Researcher: The target is a plasmid stabilization protein from Bacteroidota, possibly one domain of it: MKTKIKEFIGEIENAETIDEIHNVKKLKGYSTAYRWRTGDYRLGFYKDDNGIELARFVKRNDIYKVFP

The starting binder is an antibody Fv: VH: QVQLLESGGKLVKPGGSLRLSCAASGFTEDPLYMIWIRQAPGKGLEWISYIVPSINLRIYADSLMGRFTISRDNAKNSLYLQMNSLRTEDTAVYYCARTQQLRSESGSLTDAIAHWGQGTLVTVSS VL: DIVMTQSPLSLPVTPGEPASISCRSSQSVVDSDGNNYLEWYLQKPGQSPQLLIYLASNRFSGVPDRFSGSGSGTDFTLKISRVEAEDAGVYYCMQIFLPQWTFGGGTKVEIK

Where does it sit?

Modeller: Heavy-chain residues are prefixed H:, light-chain residues L:, and target residues have no prefix; numbering is sequential along each chain. CDR-H2 pairs backbone to backbone with the target strand at Ile52 and Leu54, and meets the helix carrying Ile9, Ile12 and Glu13. The light chain holds Met1, Lys2 and Thr3 and reaches Phe57. All structures and effects on binding here come from computation, not experiment.

Researcher: What does L:Y37D/L:L98H/L:P99V do?

Modeller: It scores level with the start, which remains the working design. In CDR-L1, L:Asp37 only grazes Lys2, where the tyrosine rested. In CDR-L3, L:His98 gives up Met1, and L:Val99 keeps Ile5 and Phe57 but not Leu54. New heavy-chain contacts with Ile5 and Lys6 may compensate.

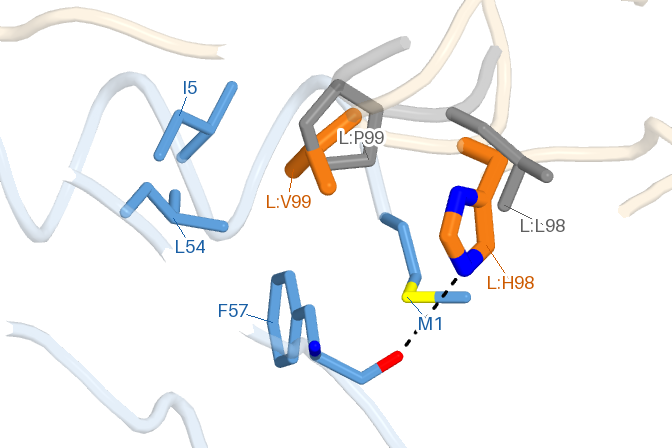
L:P99V and L:L98H near Met1, Ile5, Leu54 and Phe57, with old side chains gray, new ones orange and target residues blue. In every panel, a dashed line is a polar contact in that particular model; the text goes by what most predictions agree on, which may be fewer bonds.

Researcher: And H:S54G/H:L57A, both in CDR-H2?

Modeller: Predicted binding is weaker, so neither is kept. Glycine lacks the hydroxyl with which H:Ser54 hydrogen-bonds to Glu13, and H:Ala57 touches Ile52 but no longer Leu54. The light chain also loses contacts with Thr3. The two swaps' shares can't be separated.

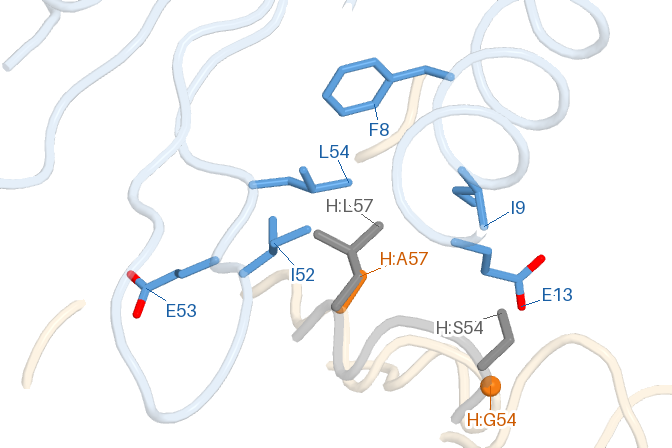
H:L57A and H:S54G with Ile9, Glu13, Ile52 and Leu54.

Researcher: What about H:V52E/L:I96F/L:F97L?

Modeller: The prediction hardly moves, and the working design stands. H:Glu52 still touches Ile9 but puts a negative charge near Glu13. L:Phe96 and L:Leu97 lose the old contacts with Met1 and Lys2. The pose shifts, bringing H:Tyr33 and H:Leu57 against Ile9, which may offset those costs.

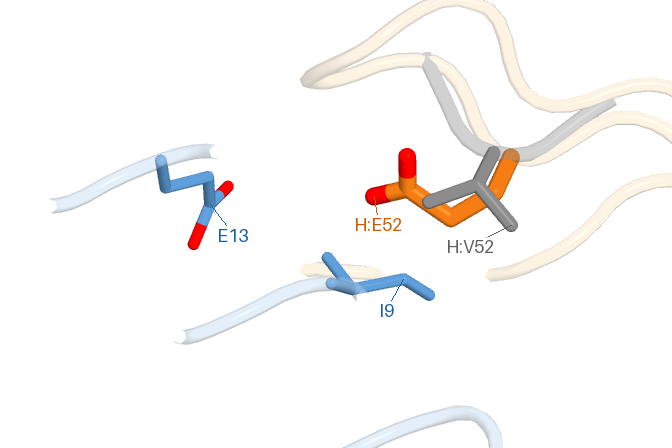
H:V52E beside Ile9 and Glu13.

Researcher: How does H:D30N/L:Q100H fare?

Modeller: It is predicted to boost binding and becomes the working design. In CDR-L3, L:His100 lies against Phe57, where glutamine had no lasting contact, and L:Leu98 reaches that ring too. Covering an aromatic side chain is a plausible gain. H:Asn30, like the aspartate, makes no stable contact, though an indirect contribution remains possible.

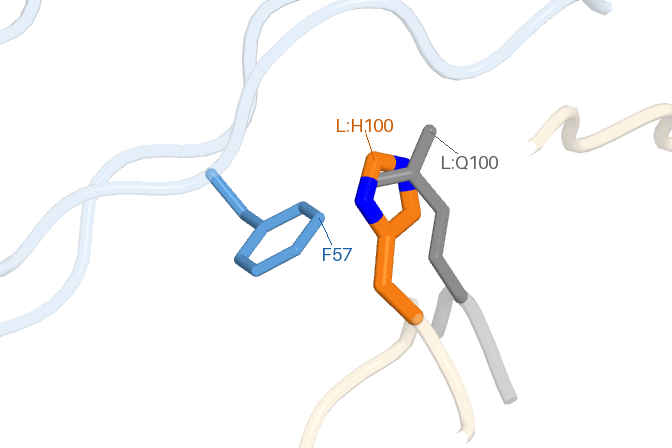
L:Q100H with Phe57.

Researcher: What happens with H:I59E/H:D111S?

Modeller: This variant scores below the working design and is dropped. H:Glu59 still meets Leu54, but a carboxylate is a poorer partner for leucine than isoleucine is. In CDR-H3, H:Ser111 loses the aspartate's salt bridge to Lys6. Either could matter.

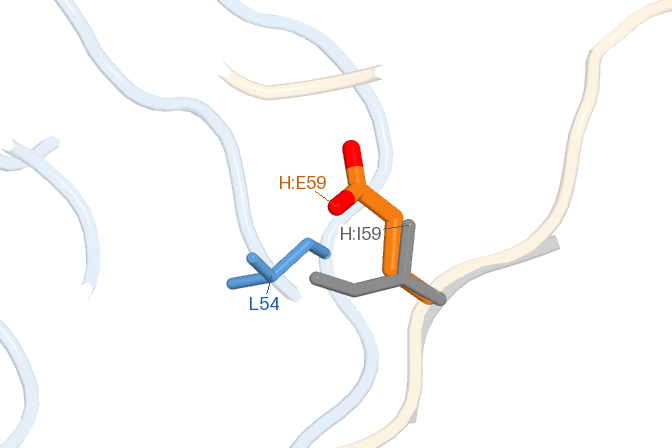
H:I59E against Leu54.

Researcher: And H:L57A/H:Q100E?

Modeller: Predicted binding is stronger, and both swaps carry forward. H:Ala57 keeps the leucine's contact with Ile52, while neither residue at H:100, in CDR-H3, holds the target. H:Tyr33 and H:Tyr50 gain Ile5, and H:Ile55 gains Phe8, so a smaller side chain may let its neighbours settle against the helix. The same alanine was in a lower-scoring variant with H:S54G, so context matters.

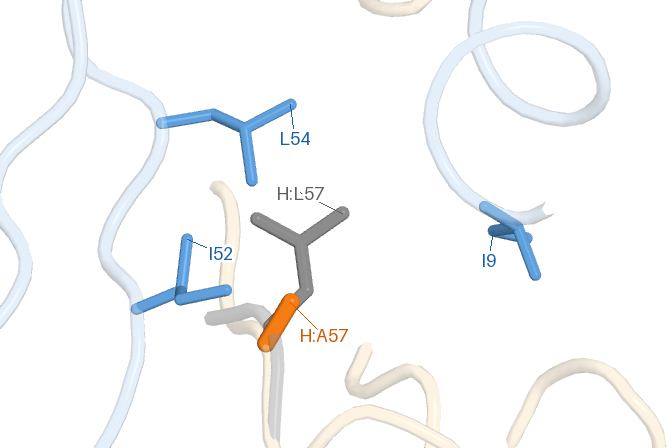
H:L57A with Ile9, Ile52 and Leu54.

Researcher: What comes of H:D111N/L:F97E?

Modeller: There is no clear predicted change, and neither is adopted. H:Asn111 gives up the Lys6 salt bridge. L:Glu97 keeps the backbone hydrogen bond that phenylalanine makes to Lys4 in this model, and adds a salt bridge there, as does L:Asp31. The new charge pairs may balance the lost one.

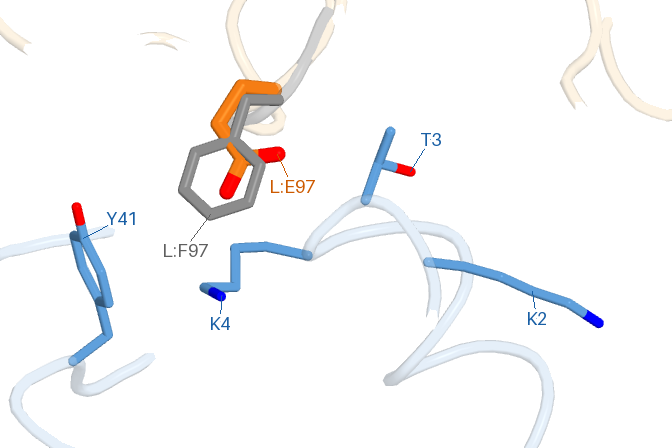
L:F97E among Lys2, Thr3, Lys4 and Tyr41.

Researcher: How about H:I55L/L:Y37R/L:F97Y?

Modeller: That is predicted to diminish binding, so it is set aside. H:Leu55 retains Ile9, Ile12 and Glu13 but trades Phe8 for Ile52, hinting that branching matters here. L:Arg37 loses the tyrosine's contact with Lys2 and brings positive charge to a lysine-rich stretch. L:Tyr97 meets Lys4 just as phenylalanine does, making it the least obvious cause.

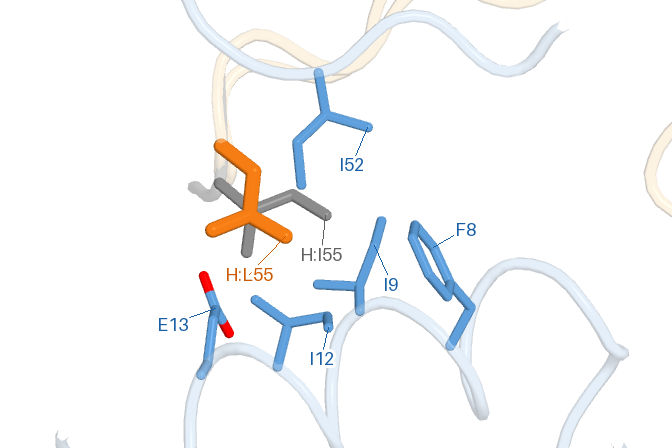
H:I55L with Phe8, Ile9, Ile12, Glu13 and Ile52.

Researcher: What does H:V52I/L:I96S/L:P99V give?

Modeller: It scores above the working design and replaces it. H:Ile52 keeps a hydrophobic contact with Ile9. L:Ser96 exchanges contact with Thr3 for a backbone hydrogen bond to Lys2, and L:Val99 keeps Ile5 and Phe57 while releasing Lys4. L:Asp31 gains contact with Lys2 and hydrogen bonds to Thr3. A better-seated target N-terminus may be the reason, though no swap is isolated.

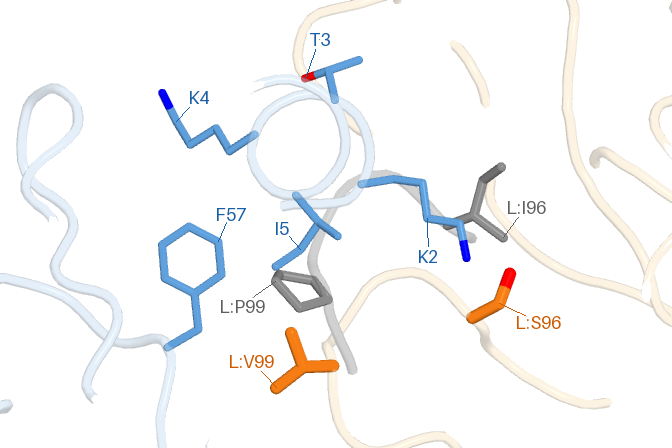
L:P99V and L:I96S with Lys2, Thr3, Lys4, Ile5 and Phe57.

Researcher: And L:S32F/L:S96D/L:V99Y?

Modeller: Predicted binding is about the same, so the working design stays. L:Asp96 adds a salt bridge to Lys2. L:Tyr99 keeps Ile5 and Phe57, reaches Arg56 and hydrogen-bonds to the Phe57 backbone. L:Phe32, however, trades serine's hydrogen bond to Thr3 for contact with Lys4. The added contacts bring no net gain.

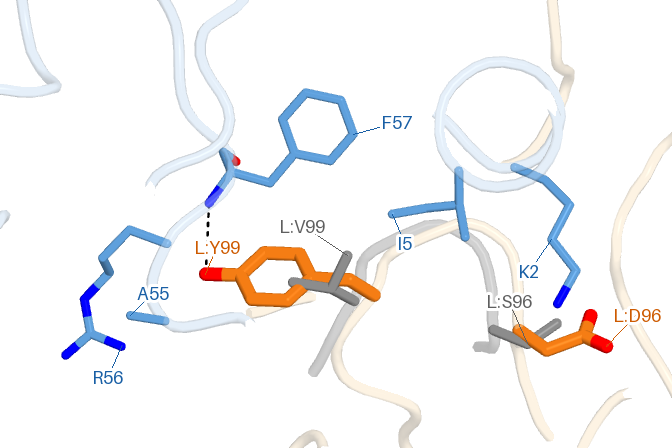
L:V99Y and L:S96D with Lys2, Ile5, Arg56 and Phe57.

Researcher: What about H:N56R/H:T110L/L:D31L?

Modeller: The variant scores below the working design and is discarded. L:Asp31 hydrogen-bonds to the backbone of Met1, Lys2 and Thr3 and to the Thr3 side chain; leucine loses all that and merely leans on Lys4. H:Arg56 preserves the strand pairing with Ile52 but loses the bond to the Asn50 backbone. H:Thr110 only brushed Lys6, so the lost hydrogen bonds seem likelier causes.

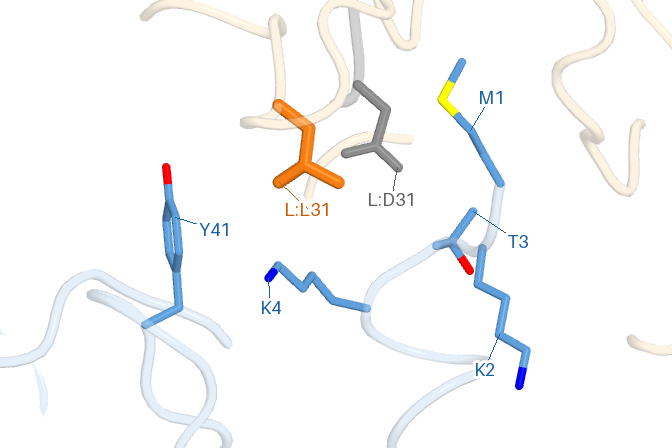
L:D31L near Met1, Lys2, Thr3 and Lys4.

Researcher: How does H:I52E/L:Y37F turn out?

Modeller: Predicted binding is much weaker, and neither swap stays. H:Glu52 still meets Ile9, and L:Phe37 still meets Lys2. Nearby, CDR-H2 loses Phe8 and its hydrogen bonds to Glu13 and Asn50. A charge beside Ile9 may unsettle the loop, but glutamate here was tolerated earlier, with different partners and a shifted pose, so it can't simply take the blame.

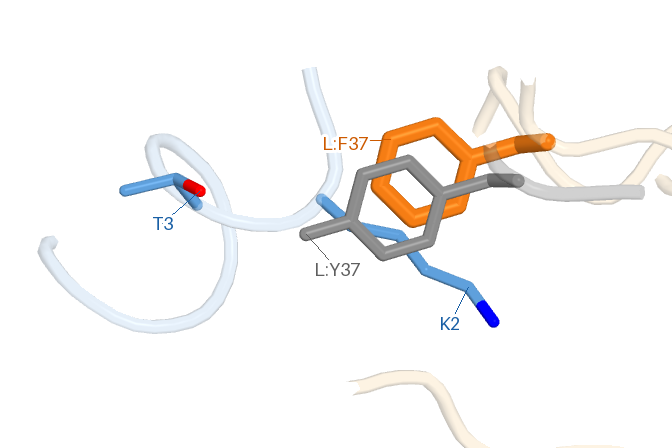
L:Y37F beside Lys2 and Thr3.

Researcher: And H:S54K/L:D33Q/L:S96Q?

Modeller: Together they are predicted to diminish binding and are left behind. H:Lys54 turns the hydrogen bond with Glu13 into a salt bridge and touches Ile9, but H:Ile55 loses Glu13. L:Gln33 moves from Thr3 to Met1, L:Gln96 loses the backbone bond to Lys2, and L:Asp31 loses its bond to Met1. The new charge pair apparently doesn't cover those losses.

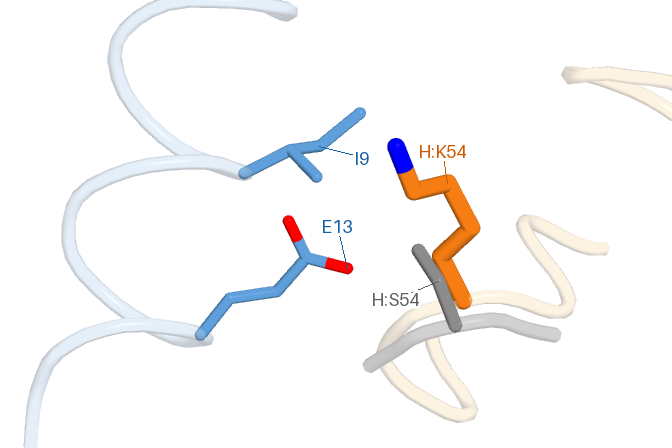
H:S54K with Ile9 and Glu13.

Researcher: What does H:Y33V/H:A57T do?

Modeller: It scores below the working design, which is retained. In CDR-H1, tyrosine skims Lys2 and Ile5, whereas valine makes no lasting contact. H:Thr57 adds Leu54 to Ile52, but H:Arg58 loses Glu53 and H:Asp111 loses its Lys6 salt bridge. Either the missing ring or added bulk on the strand might disturb the fit.

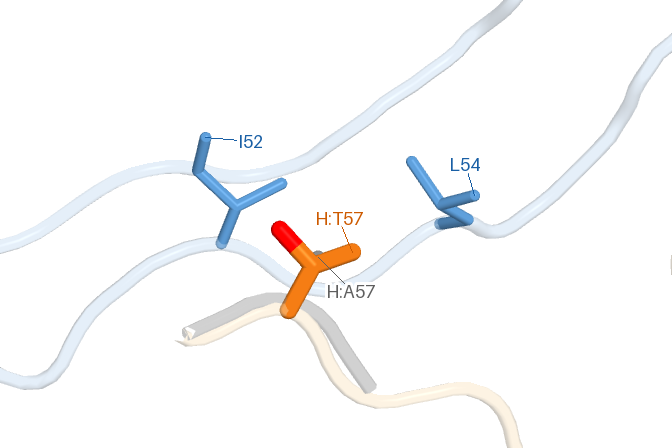
H:A57T with Ile52 and Leu54.

Researcher: How about H:L32F/H:I55D/L:S96G?

Modeller: Predicted binding is far weaker, so these are dropped. Of isoleucine's four helix partners, H:Asp55 keeps only Ile12, and its charge sits near Glu13. H:Asn56 loses its bonds to Asn50 and Ile52, and L:Gly96 loses the bond to Lys2. H:Phe32 gains firmer contact with Lys6 and Ile9. An acid on a hydrophobic patch, beside another acid, is the likeliest cause.

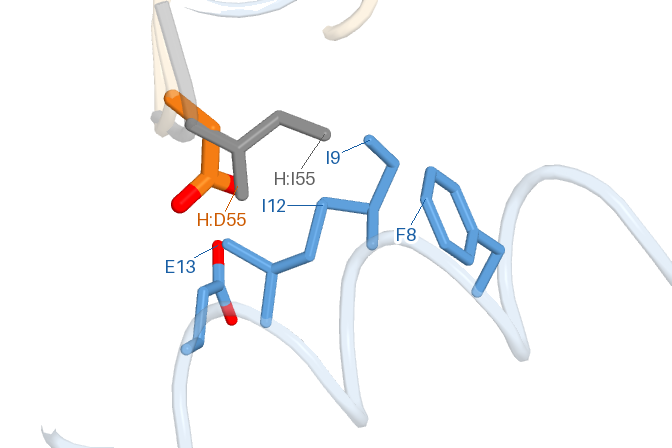
H:I55D with Phe8, Ile9, Ile12 and Glu13.

Researcher: And L:D31P/L:D33N?

Modeller: This pair scores below the working design and isn't kept. Proline has no carboxylate to accept hydrogen bonds, so the network with the target's first three residues shrinks to a glancing contact with Met1. L:Asn33 and L:Ser32 both let go of Thr3. As with the leucine variant, this suggests L:Asp31 anchors the N-terminus.

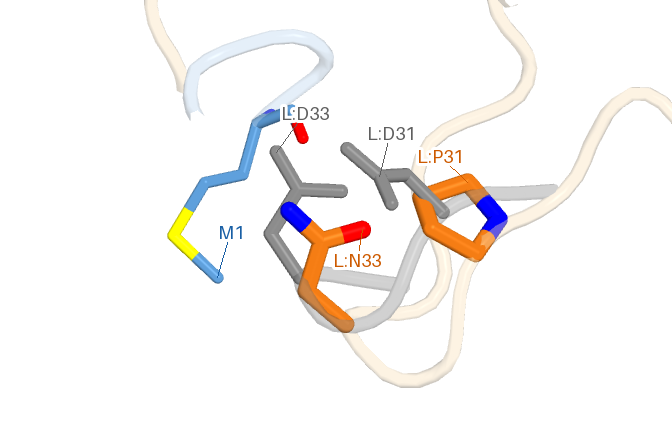
L:D31P and L:D33N near Met1, with the old binder laid onto the new pose.

Researcher: What happens with H:A57L/L:H100Q?

Modeller: Restoring these starting residues is predicted to diminish binding sharply, so alanine and histidine stay. H:Leu57 touches Phe8 and Leu54 as well as Ile52, but H:Ile55 loses Phe8 and H:Arg58 loses Glu53, which suggests crowding. L:Gln100 lacks histidine's now faint contacts with Ala55 and Arg56. The result supports the pair without ranking its members.

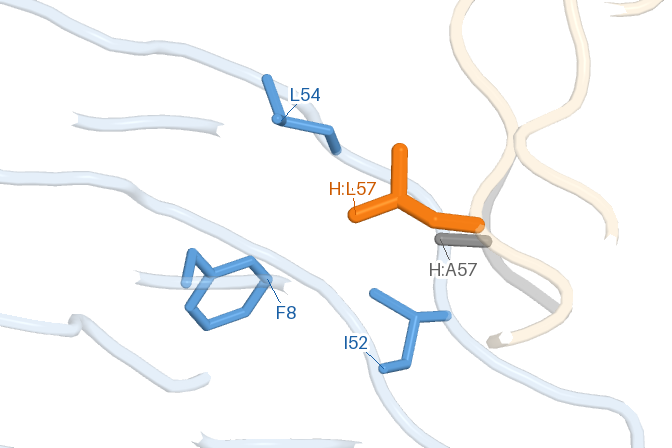
H:A57L with Phe8, Ile52 and Leu54.

Researcher: And H:L32P/H:L109P?

Modeller: The prediction is essentially unchanged, as is the working design. Both leucines were marginal contacts. H:Pro32 no longer holds the target, while H:Pro109 makes a backbone hydrogen bond to Lys6, and H:Asp111 moves its salt bridge from Lys6 to Lys2. This edge of the interface seems adaptable.

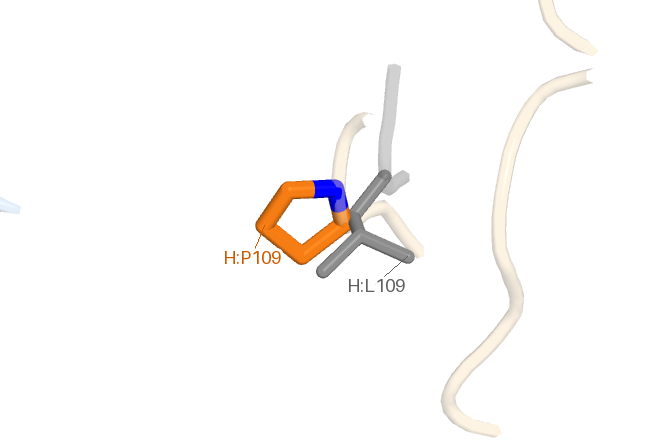
H:L109P, with no target residue close enough to be drawn.

Researcher: Which design is best overall?

Modeller: The one carrying H:D30N/H:V52I/H:L57A/H:Q100E/L:I96S/L:P99V/L:Q100H. Its predicted binding is far stronger than the start's, and its interface is modelled with confidence.

Its sequences are: VH: QVQLLESGGKLVKPGGSLRLSCAASGFTENPLYMIWIRQAPGKGLEWISYIIPSINARIYADSLMGRFTISRDNAKNSLYLQMNSLRTEDTAVYYCARTEQLRSESGSLTDAIAHWGQGTLVTVSS VL: DIVMTQSPLSLPVTPGEPASISCRSSQSVVDSDGNNYLEWYLQKPGQSPQLLIYLASNRFSGVPDRFSGSGSGTDFTLKISRVEAEDAGVYYCMQSFLVHWTFGGGTKVEIK

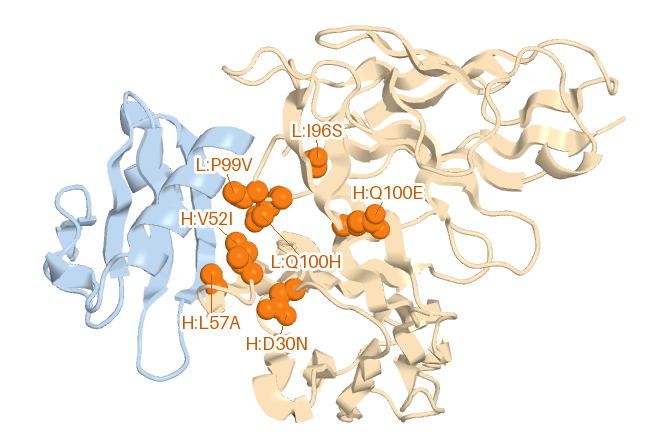
The whole final complex, with the target pale blue, the binder pale orange and side chains that differ from the start as orange spheres.

Researcher: So what does this target want from a binder?

Modeller: The predictions favor two anchors, with the caveat that every variant combines swaps. In CDR-H2, H:Asn56 and H:Arg58 pair with the strand at Ile52 and Leu54, with a small H:Ala57 between them and a hydrophobic H:Ile59 on Leu54. Branched hydrophobic side chains face the helix, H:Ile52 on Ile9 and H:Ile55 across Phe8, Ile9 and Ile12, while H:Ser54 hydrogen-bonds to Glu13.

At the target's N-terminus, they favor the carboxylate of L:Asp31, supported by L:Ser32, L:Asp33, L:Tyr37 and a small polar L:Ser96. L:Val99 covers Ile5 and Phe57, though tyrosine also fits, and histidine appears preferable to glutamine at L:100.

The predictions argue against an acid at H:55, extra bulk at H:57 and losing the hydrogen bonds of L:Asp31; acids at H:52 and H:59 look risky. Salt bridges to the target's lysines appear exchangeable, and are no reason to sacrifice the strand pairing or the hold on the N-terminus.